The target is a DUF4143 domain-containing protein from *Segatella copri*; the sequence may cover only one domain of it.

Target sequence: MNPIDLNGLIVGLSIWENQRFSQLPDYALPFFSQGGWEGWLQVELAMFFTGYGYDVVREQNPYDNHLRADLIFNKQISGSTEIVAEIKCESIYRKKDDFFKLIQADEKKLASLDGRQNGIMLVAVAEPILEETLRSHGYQTVPSTQNNIRIMYKLVK

Starting binder, a minibinder of 90 residues: HNNISSEGQTFASMVIELAFIIYAKLRKNPKSEEKKKLLKELKRLADEAEEILDKLKKEIKEGKKNSEKDIDKLEKLLEKILEVIKELFQ

Here is the predicted structure of the unmutated complex.
Amino acid sequence: MNPIDLNGLIVGLSIWENQRFSQLPDYALPFFSQGGWEGWLQVELAMFFTGYGYDVVREQNPYDNHLRADLIFNKQISGSTEIVAEIKCESIYRKKDDFFKLIQADEKKLASLDGRQNGIMLVAVAEPILEETLRSHGYQTVPSTQNNIRIMYKLVK
Amino acid sequence: HNNISSEGQTFASMVIELAFIIYAKLRKNPKSEEKKKLLKELKRLADEAEEILDKLKKEIKEGKKNSEKDIDKLEKLLEKILEVIKELFQ
Repeated sequence: MNPIDLNGLIVGLSIWENQRFSQLPDYALPFFSQGGWEGWLQVELAMFFTGYGYDVVREQNPYDNHLRADLIFNKQISGSTEIVAEIKCESIYRKKDDFFKLIQADEKKLASLDGRQNGIMLVAVAEPILEETLRSHGYQTVPSTQNNIRIMYKLVK
Repeated sequence: HNNISSEGQTFASMVIELAFIIYAKLRKNPKSEEKKKLLKELKRLADEAEEILDKLKKEIKEGKKNSEKDIDKLEKLLEKILEVIKELFQ
């Protein structure tokens, strides 16, 4: 299996979004905004990167405690830098302040990683106000040809 | 001097694929002359990178050695592709 670096991850996320996610019809958007789709996104991304020959595992512990990460890249490749990813998806069932606090909690988890690991926070957003808030906190948008739901990222570590 | 690595080939293929996806989707309705120029440049860079990657893959399949010059040129093309993509979405 091939190791992936941060640039490869962002390129892959852009391919996935522009091929798979952007093809969702407009009537599907309310289902995503209702929440509960973080597990689906984890599985989709794990399958996508595995299809390119990359090493990715789900729901394993890269931290010094009992906490698990949504995705870990390169975990099974000796000598390669692990990339630990946490994922949050926007939901109408949470107040925006509460959702942002959950994002910040995941950022804190990522910040606790060993200095030999990279941590990336991934957020799927639909509302422009949330996107602006995330951008003001150092998030960047994955290059995308559609504006309905965007994946934003921040390198935490 | 080693041949292009498997991970280098995969990354190059992904960058080239992304460039073609973006070109195909955005060429339908360019928003400005500046974006139109960037799209033309993106297509040109992706075509050239694809040609070099195909050459490198064929050399490996035939038991030949890749030249360091070709590998360096491919890497520079990929960097330029990513720069053009960033500019398109600024």

Every structure and every outcome below was computed rather than measured: a model predicted each complex, and its score for the interface stood in for binding.

## Candidate 1: F11Y/K40E

This candidate paired F11Y, in helix 1 of the binder, with K40E, in helix 2. It was superior to the starting design by the score, and both replacements were carried forward in the current lead. F11 had lain against N7 and G8 of the target, and Y11 kept the same two neighbors. Position 40 had no steady contact with the target before or after. The contact list therefore doesn't explain the gain. One possible reason is that tyrosine keeps the aromatic ring and adds a polar hydroxyl, which may suit a site beside the polar N7.

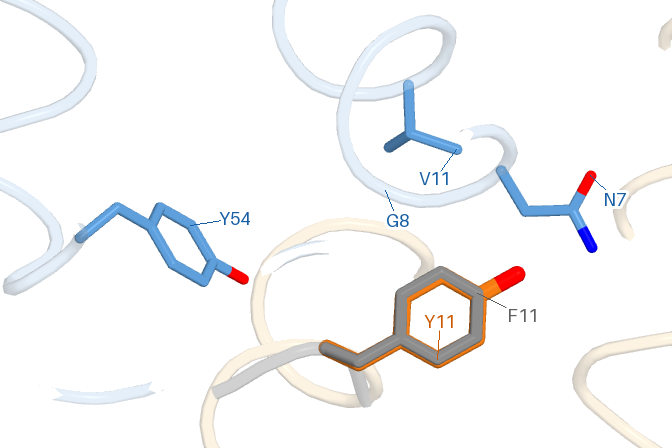
Close-up of F11Y, with the old side chain in gray, the new one in orange and target residues N7, G8, V11 and Y54 in blue. These views use one predicted model apiece and draw its polar contacts as dashes; the text follows the consensus of the predictions, so the two can differ.

## Candidate 2: E7L/M14G/E17R

Three replacements in helix 1 were made together: E7L, M14G and E17R. The modelled interaction got much weaker, and the current lead was kept. In the lead, E7 lay against N2 and P3 of the target, M14 filled a spot among V11, I15, Y52 and Y54, and E17 hydrogen-bonded to Y52. The model couldn't place the new candidate reliably, so its contacts can't be read. M14G probably hurt, since glycine has no side chain to fill that space, but the three effects can't be separated.

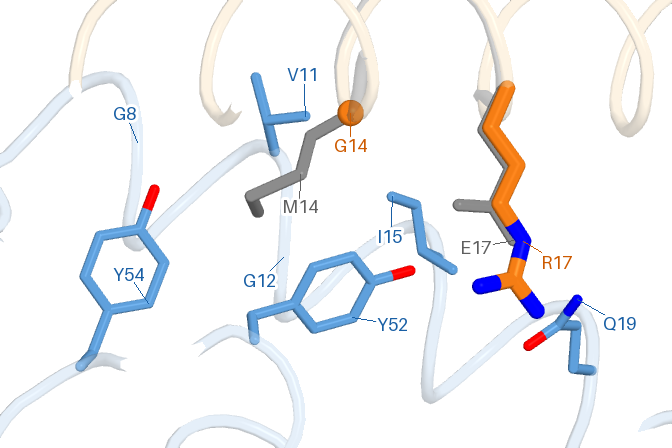
Close-up of M14G and E17R, the variant laid onto the earlier design's pose, with target residues G8, V11, G12, I15, Q19, Y52 and Y54.

## Candidate 3: L18M/I22Q

Here L18M and I22Q changed two more positions in helix 1. The calculation strongly disfavored the pair, and the lead stayed as it was. L18 had been in contact with V11, S14 and I15 of the target, while I22 made only a slight contact with T145. No dependable placement came out of the model for the pair. Glutamine is polar where isoleucine was greasy, which may have counted against it, but the slightness of the old contact makes that a weak explanation. The share owed to L18M is unknown.

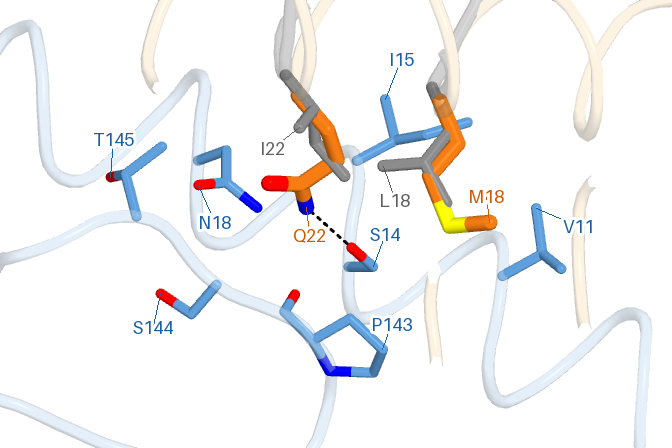
Close-up of L18M and I22Q, with target residues V11, S14, I15, N18, P143, S144 and T145.

## Candidate 4: E7D/V15L/L26I

E7D, V15L and L26I were three conservative replacements along helix 1. Together they were inferior to the current lead by the score, which went on unchanged. The contacts looked the same on paper: position 7 still met N2 and P3 of the target, position 15 still met V11, and position 26 still met T145. Nothing in that list accounts for the loss. Small differences in side-chain size and shape may matter where surfaces are closely fitted, but the candidate doesn't show which of the three was costly.

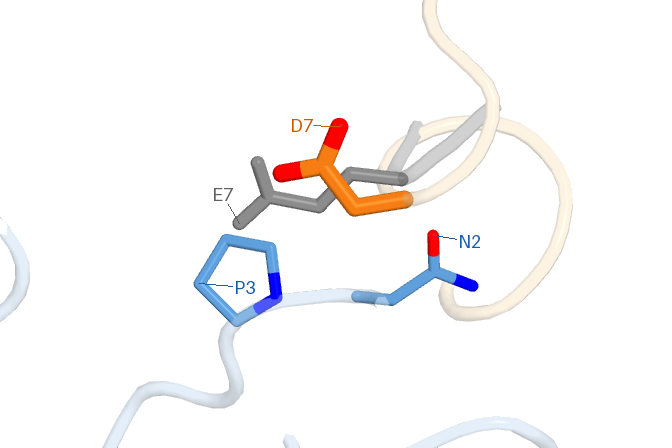
Close-up of E7D, with target residues N2 and P3.

## Candidate 5: M14F/E17V/I22Q

This candidate combined M14F, E17V and I22Q, all in helix 1. By the score it was far inferior, and none of the three was kept. M14 had touched V11, I15, Y52 and Y54 of the target, E17 had hydrogen-bonded to Y52, and I22 had only grazed T145. Again the model gave no trustworthy arrangement to compare with these. Valine can't form the side-chain hydrogen bond that glutamate made to Y52, a likely part of the cost. The bulkier, stiffer phenylalanine may also have fitted poorly, though neither effect was isolated.

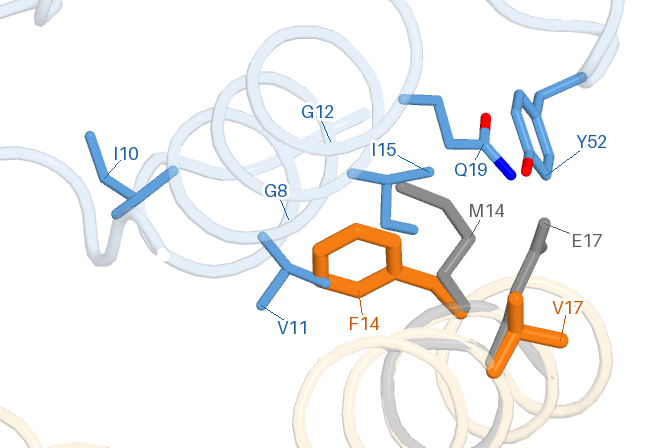
Close-up of M14F and E17V, the variant laid onto the earlier design's pose, with target residues G8, I10, V11, G12, I15, Q19 and Y52.

## Candidate 6: E7D/F89Y

E7D, in helix 1, was joined with F89Y, in helix 3. The calculation disfavored this candidate by a wide margin, so the lead didn't change. D7 still lay against N2 and P3 of the target. At position 89, phenylalanine had touched P143, S144 and T145; tyrosine kept the first two, lost T145 and gained a hydrogen bond to the backbone of S144. That extra bond didn't rescue the score. The contacts don't explain so large a drop, and it can't be assigned to either replacement.

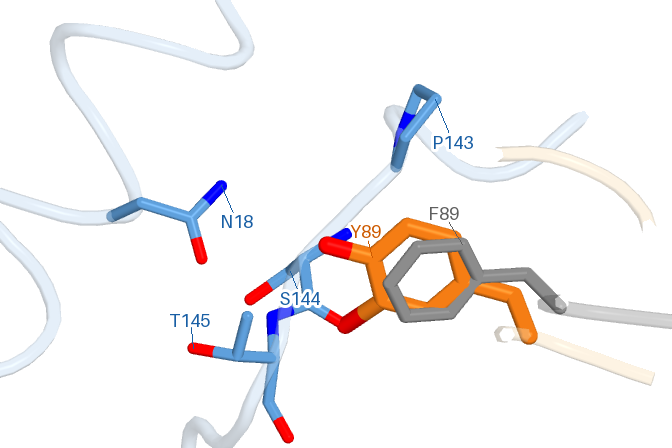
Close-up of F89Y, with target residues N18, P143, S144 and T145.

## Candidate 7: S6L/I22L/K25A

S6L, I22L and K25A all fell in helix 1. The modelled interaction got weaker, and the lead was retained. S6 had hydrogen-bonded to N2 of the target; L6 only brushed it. L22 made faint contact with N18 and T145, little different from I22. K25 had hydrogen-bonded to S22 and to the backbone of N18, while also touching N18 and T145; A25 kept only T145. F89 of the binder lost its contact with T145 as well. The likely reason is the loss of polar partners, since neither leucine nor alanine has a side chain that can hydrogen-bond.

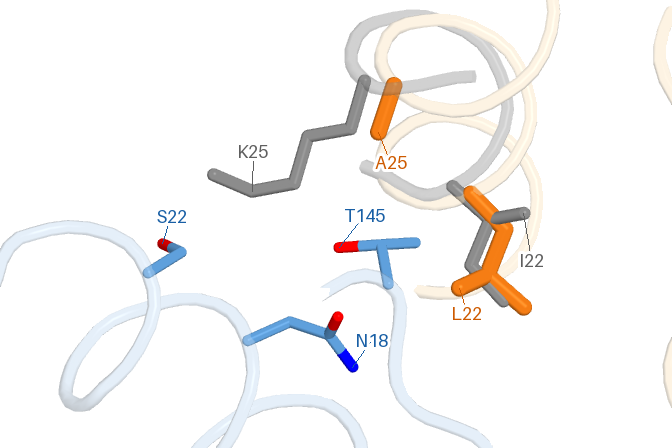
Close-up of K25A and I22L, with target residues N18, S22 and T145.

## Candidate 8: V15L/K25R/F89Y

V15L and K25R in helix 1 were combined with F89Y in helix 3. This candidate, too, was inferior by the score, and the lead stood. L15 met V11 of the target just as V15 had. R25 kept the hydrogen bond to S22 and the contact with T145 but lost N18 altogether. Y89 exchanged its contact with T145 for a hydrogen bond to the backbone of S144. Arginine carries the same positive charge as lysine but is larger, so charge alone may not be enough at position 25. The other two replacements could equally have contributed.

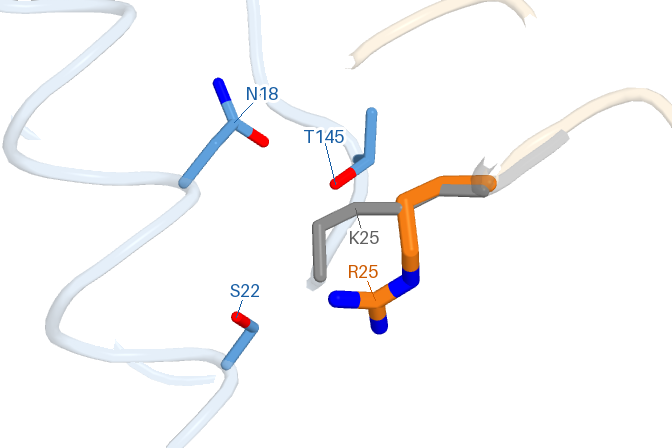
Close-up of K25R, with target residues N18, S22 and T145.

## Candidate 9: F20R/A24G

F20R and A24G were both in helix 1, at positions without steady contact with the target. The calculation favored the pair, and both replacements joined the current lead. Neither R20 nor G24 reached the target either, so the interface contacts don't explain the gain. Arginine is charged and phenylalanine greasy, so a side chain at position 20 that faces water might be better suited by arginine; that remains a guess. The result does show that the score can respond to residues outside the contact surface.

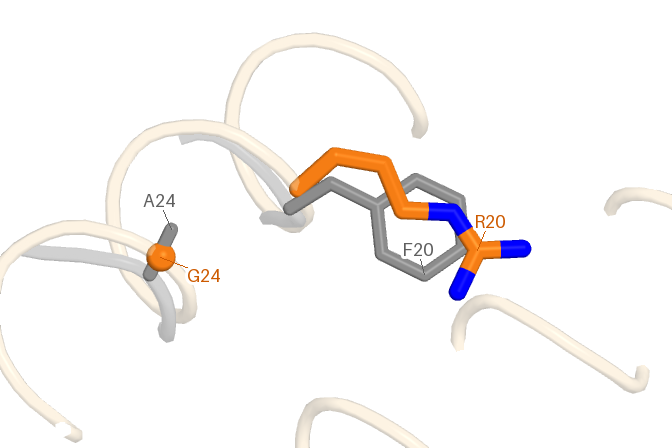
Close-up of F20R and A24G, with no target residue close enough to be drawn.

## Candidate 10: E7A/K86N/F89S

E7A, in helix 1, came with K86N and F89S, in helix 3. The modelled interaction got stronger, and all three replacements were carried forward. A7 stayed against N2 and P3 of the target without glutamate's charge. N86 made a marginal contact with P143, where K86 had made none. F89 had touched P143, S144 and T145; S89 gave up that broad contact for a hydrogen bond to the backbone of S144. K25 also gained a hydrogen bond to the backbone of N18. A small polar residue may suit the exposed backbone at S144, but the gain belongs to the trio.

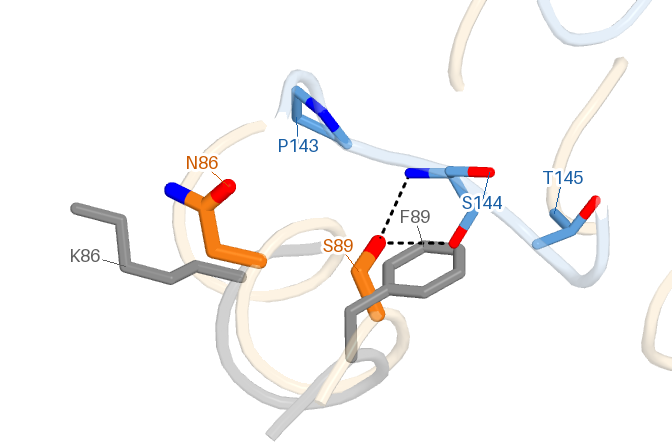
Close-up of F89S and K86N, with target residues P143, S144 and T145.

## Candidate 11: A7E/K35Q/S89F

A7E and S89F put back the starting residues at two positions, while K35Q was new, in helix 2. The candidate was inferior to the current lead by the score and was dropped. E7 touched N2 and P3 of the target, as A7 had. F89 regained P143, S144 and T145 but lost the hydrogen bond to the backbone of S144. Position 35 had no steady contact in either form. The result agrees with the previous candidate: wider greasy contact at position 89 may be worth less than a small polar group, though A7E and K35Q remain possible causes.

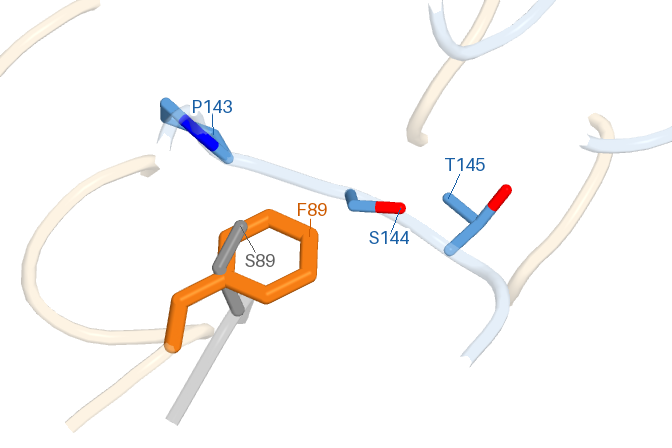
Close-up of S89F, with target residues P143, S144 and T145.

## Candidate 12: E17G/S89R

E17G, in helix 1, was paired with S89R, in helix 3. The score fell far below the lead's, so neither was kept. E17 had lain against I15 of the target and hydrogen-bonded to Q19 and Y52; G17 had no steady contact at all. R89 touched S144 and hydrogen-bonded to the backbone of T141 rather than that of S144. Elsewhere, T10 lost Y52, L18 lost V11 and K25 lost T145, while K25 gained a hydrogen bond to N18. The missing side chain at position 17 probably explains part of the loss, with S89R not ruled out.

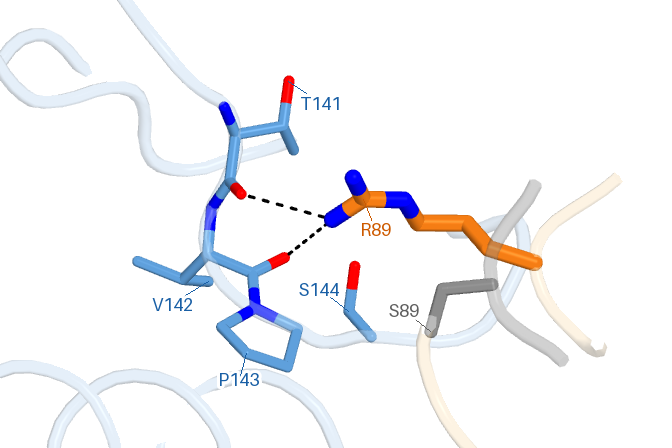
Close-up of S89R, with target residues T141, V142, P143 and S144.

## Candidate 13: M14V/L18I

M14V and L18I replaced two greasy residues of helix 1 with other greasy ones. The pair was heavily disfavored by the calculation, and the lead remained. M14 had touched V11, I15, Y52 and Y54 of the target, and L18 had touched V11, S14 and I15. The model didn't settle on a reliable pose, so no new contacts can be compared. Valine is shorter than methionine and may have left space unfilled. Being greasy was evidently not enough for this pair.

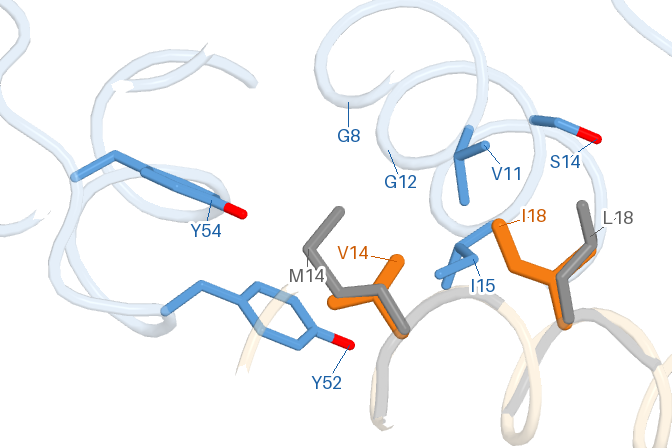
Close-up of M14V and L18I, the variant laid onto the earlier design's pose, with target residues G8, V11, G12, S14, I15, Y52 and Y54.

## Candidate 14: M14W/E17Y

M14W and E17Y placed two large aromatic residues in helix 1. The modelled interaction became much weaker, and the lead was unchanged. W14 touched more of the target than M14 had, adding G12, F48 and F49 to V11, I15, Y52 and Y54. Y17 kept I15 but lost the hydrogen bonds to Q19 and Y52. S6 and T10 both lost their hydrogen bonds to N2, and L18 exchanged V11 for P143. Y11 gained V11, and I21 gained N18. Tryptophan's bulk may have shifted the helix and cost it these polar contacts; more contact didn't mean a better score.

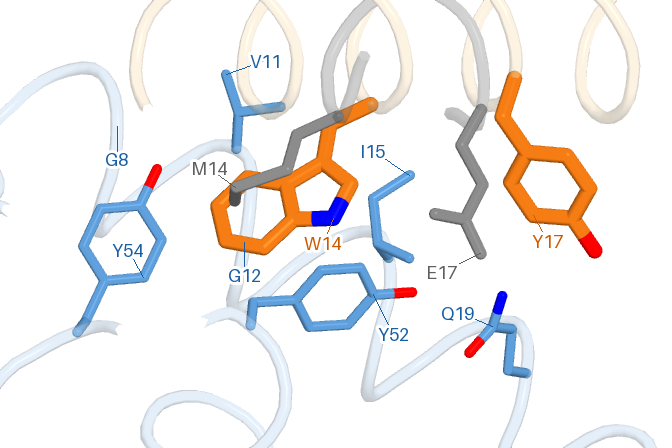
Close-up of M14W and E17Y, with target residues G8, V11, G12, I15, Q19, Y52 and Y54.

## Candidate 15: Y11H/L26M

Y11H and L26M sat toward opposite ends of helix 1. By the score the candidate was inferior, and the lead kept Y11 and L26. Y11 had lain firmly against N7 and G8 of the target; H11 made only faint contact with N7, G8, V11 and Y54. M26 still touched T145, and S89 gained P143. Histidine's smaller ring probably filled the site less well, although L26M may have added to the loss.

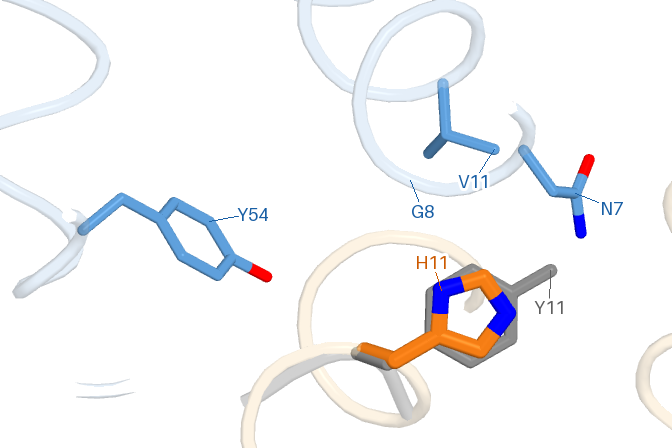
Close-up of Y11H, with target residues N7, G8, V11 and Y54.

## Candidate 16: A7E/E17F

A7E restored the starting glutamate, and E17F put an aromatic ring further along helix 1. The calculation disfavored the two together, and neither was adopted. E7 met N2 and P3 of the target, as A7 had. F17 touched I15 and Q19 but lost the hydrogen bonds that E17 made to Q19 and Y52. S6 also lost its hydrogen bond to N2, and L18 lost V11, while S89 gained P143. Phenylalanine has no polar group to replace glutamate's, a plausible reason for at least part of the decline.

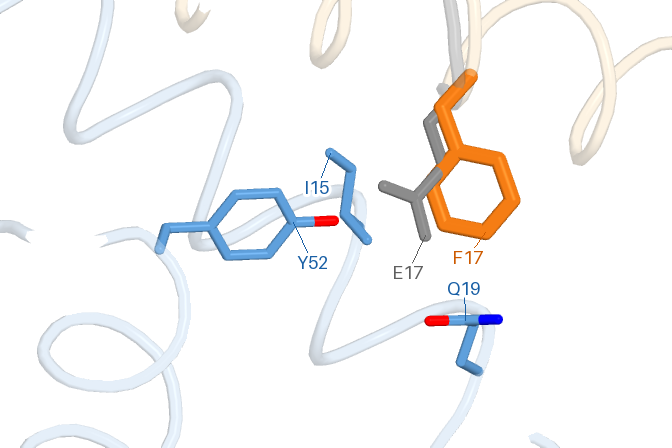
Close-up of E17F, with target residues I15, Q19 and Y52.

## Candidate 17: A7S/N66S

A7S, in helix 1, was combined with N66S, in a loop away from the target. The modelled interaction was weaker than the lead's, and both were set aside. S7 kept A7's contact with N2 and P3 of the target and added a hydrogen bond to the backbone of P3. Position 66 had no steady contact before or after. The contacts alone would have suggested a gain, so they don't explain the result.

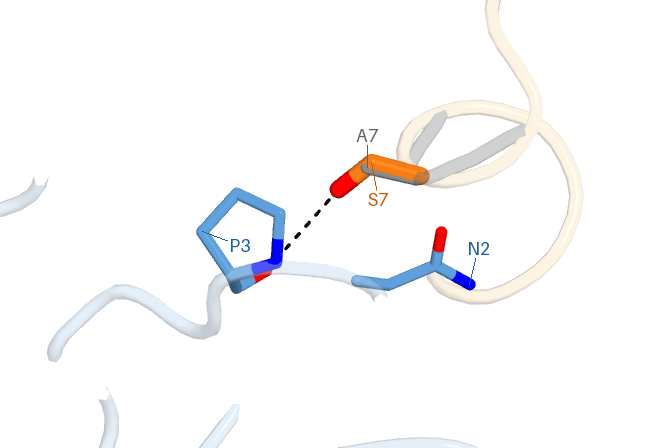
Close-up of A7S, with target residues N2 and P3.

## Candidate 18: M14F/L18N

M14F returned, this time with L18N, also in helix 1. The score dropped far below that of the lead, which stayed in place. M14 had touched V11, I15, Y52 and Y54 of the target, and L18 had touched V11, S14 and I15. The model offered no dependable pose for the pair. Asparagine is polar and probably a poor match for the greasy V11 and I15, but M14F was changed at the same time.

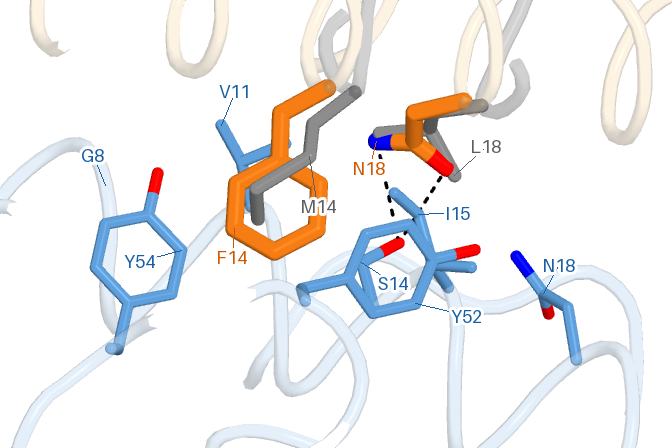
Close-up of M14F and L18N, with target residues G8, V11, S14, I15, N18, Y52 and Y54.

## The overall best

The best design overall was the lead set by candidate 10. It carried E7A, F11Y, F20R, A24G, K40E, K86N and F89S, and was far superior to the starting design by the score.

Final sequence: HNNISSAGQTYASMVIELARIIYGKLRKNPKSEEKKKLLEELKRLADEAEEILDKLKKEIKEGKKNSEKDIDKLEKLLEKILEVINELSQ

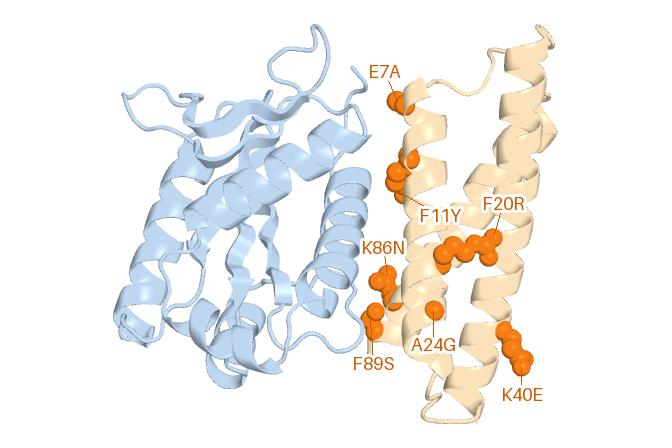
The whole final complex, with the target in pale blue, the binder in pale orange and the side chains that differ from the start as orange spheres.

## What this target wants from a binder

The predictions favor a binder whose helix 1 carries most of the interface. Its center is M14 and L18, set against V11, I15 and their neighbors on the target. Every candidate that changed either residue scored far worse, whether the newcomer was smaller, larger or polar, so keeping both is the safest reading, even though each was always changed in company.

Beside them, E17 supplies hydrogen bonds to Q19 and Y52. Arginine, valine, glycine, tyrosine and phenylalanine all appeared there in losing candidates. K25 is best kept for its polar contacts with N18 and S22, since both alanine and arginine came with losses. Position 11 favors a large aromatic residue, with tyrosine in the lead and histidine in a weaker candidate. V15 and L26 also look best left alone, though they were never tested singly.

At the edges, small residues are favored: alanine at position 7, near N2 and P3, and serine at position 89, near the backbone of S144. Larger residues at 89 came with lower scores, even when they touched more of the target. These two preferences emerged together, so their separate worth is uncertain.

The general caution is to avoid judging a replacement by its number of contacts. Tryptophan at 14 gained neighbors and serine at 7 gained a hydrogen bond, yet both candidates lost, while F20R/A24G improved the score without touching the target.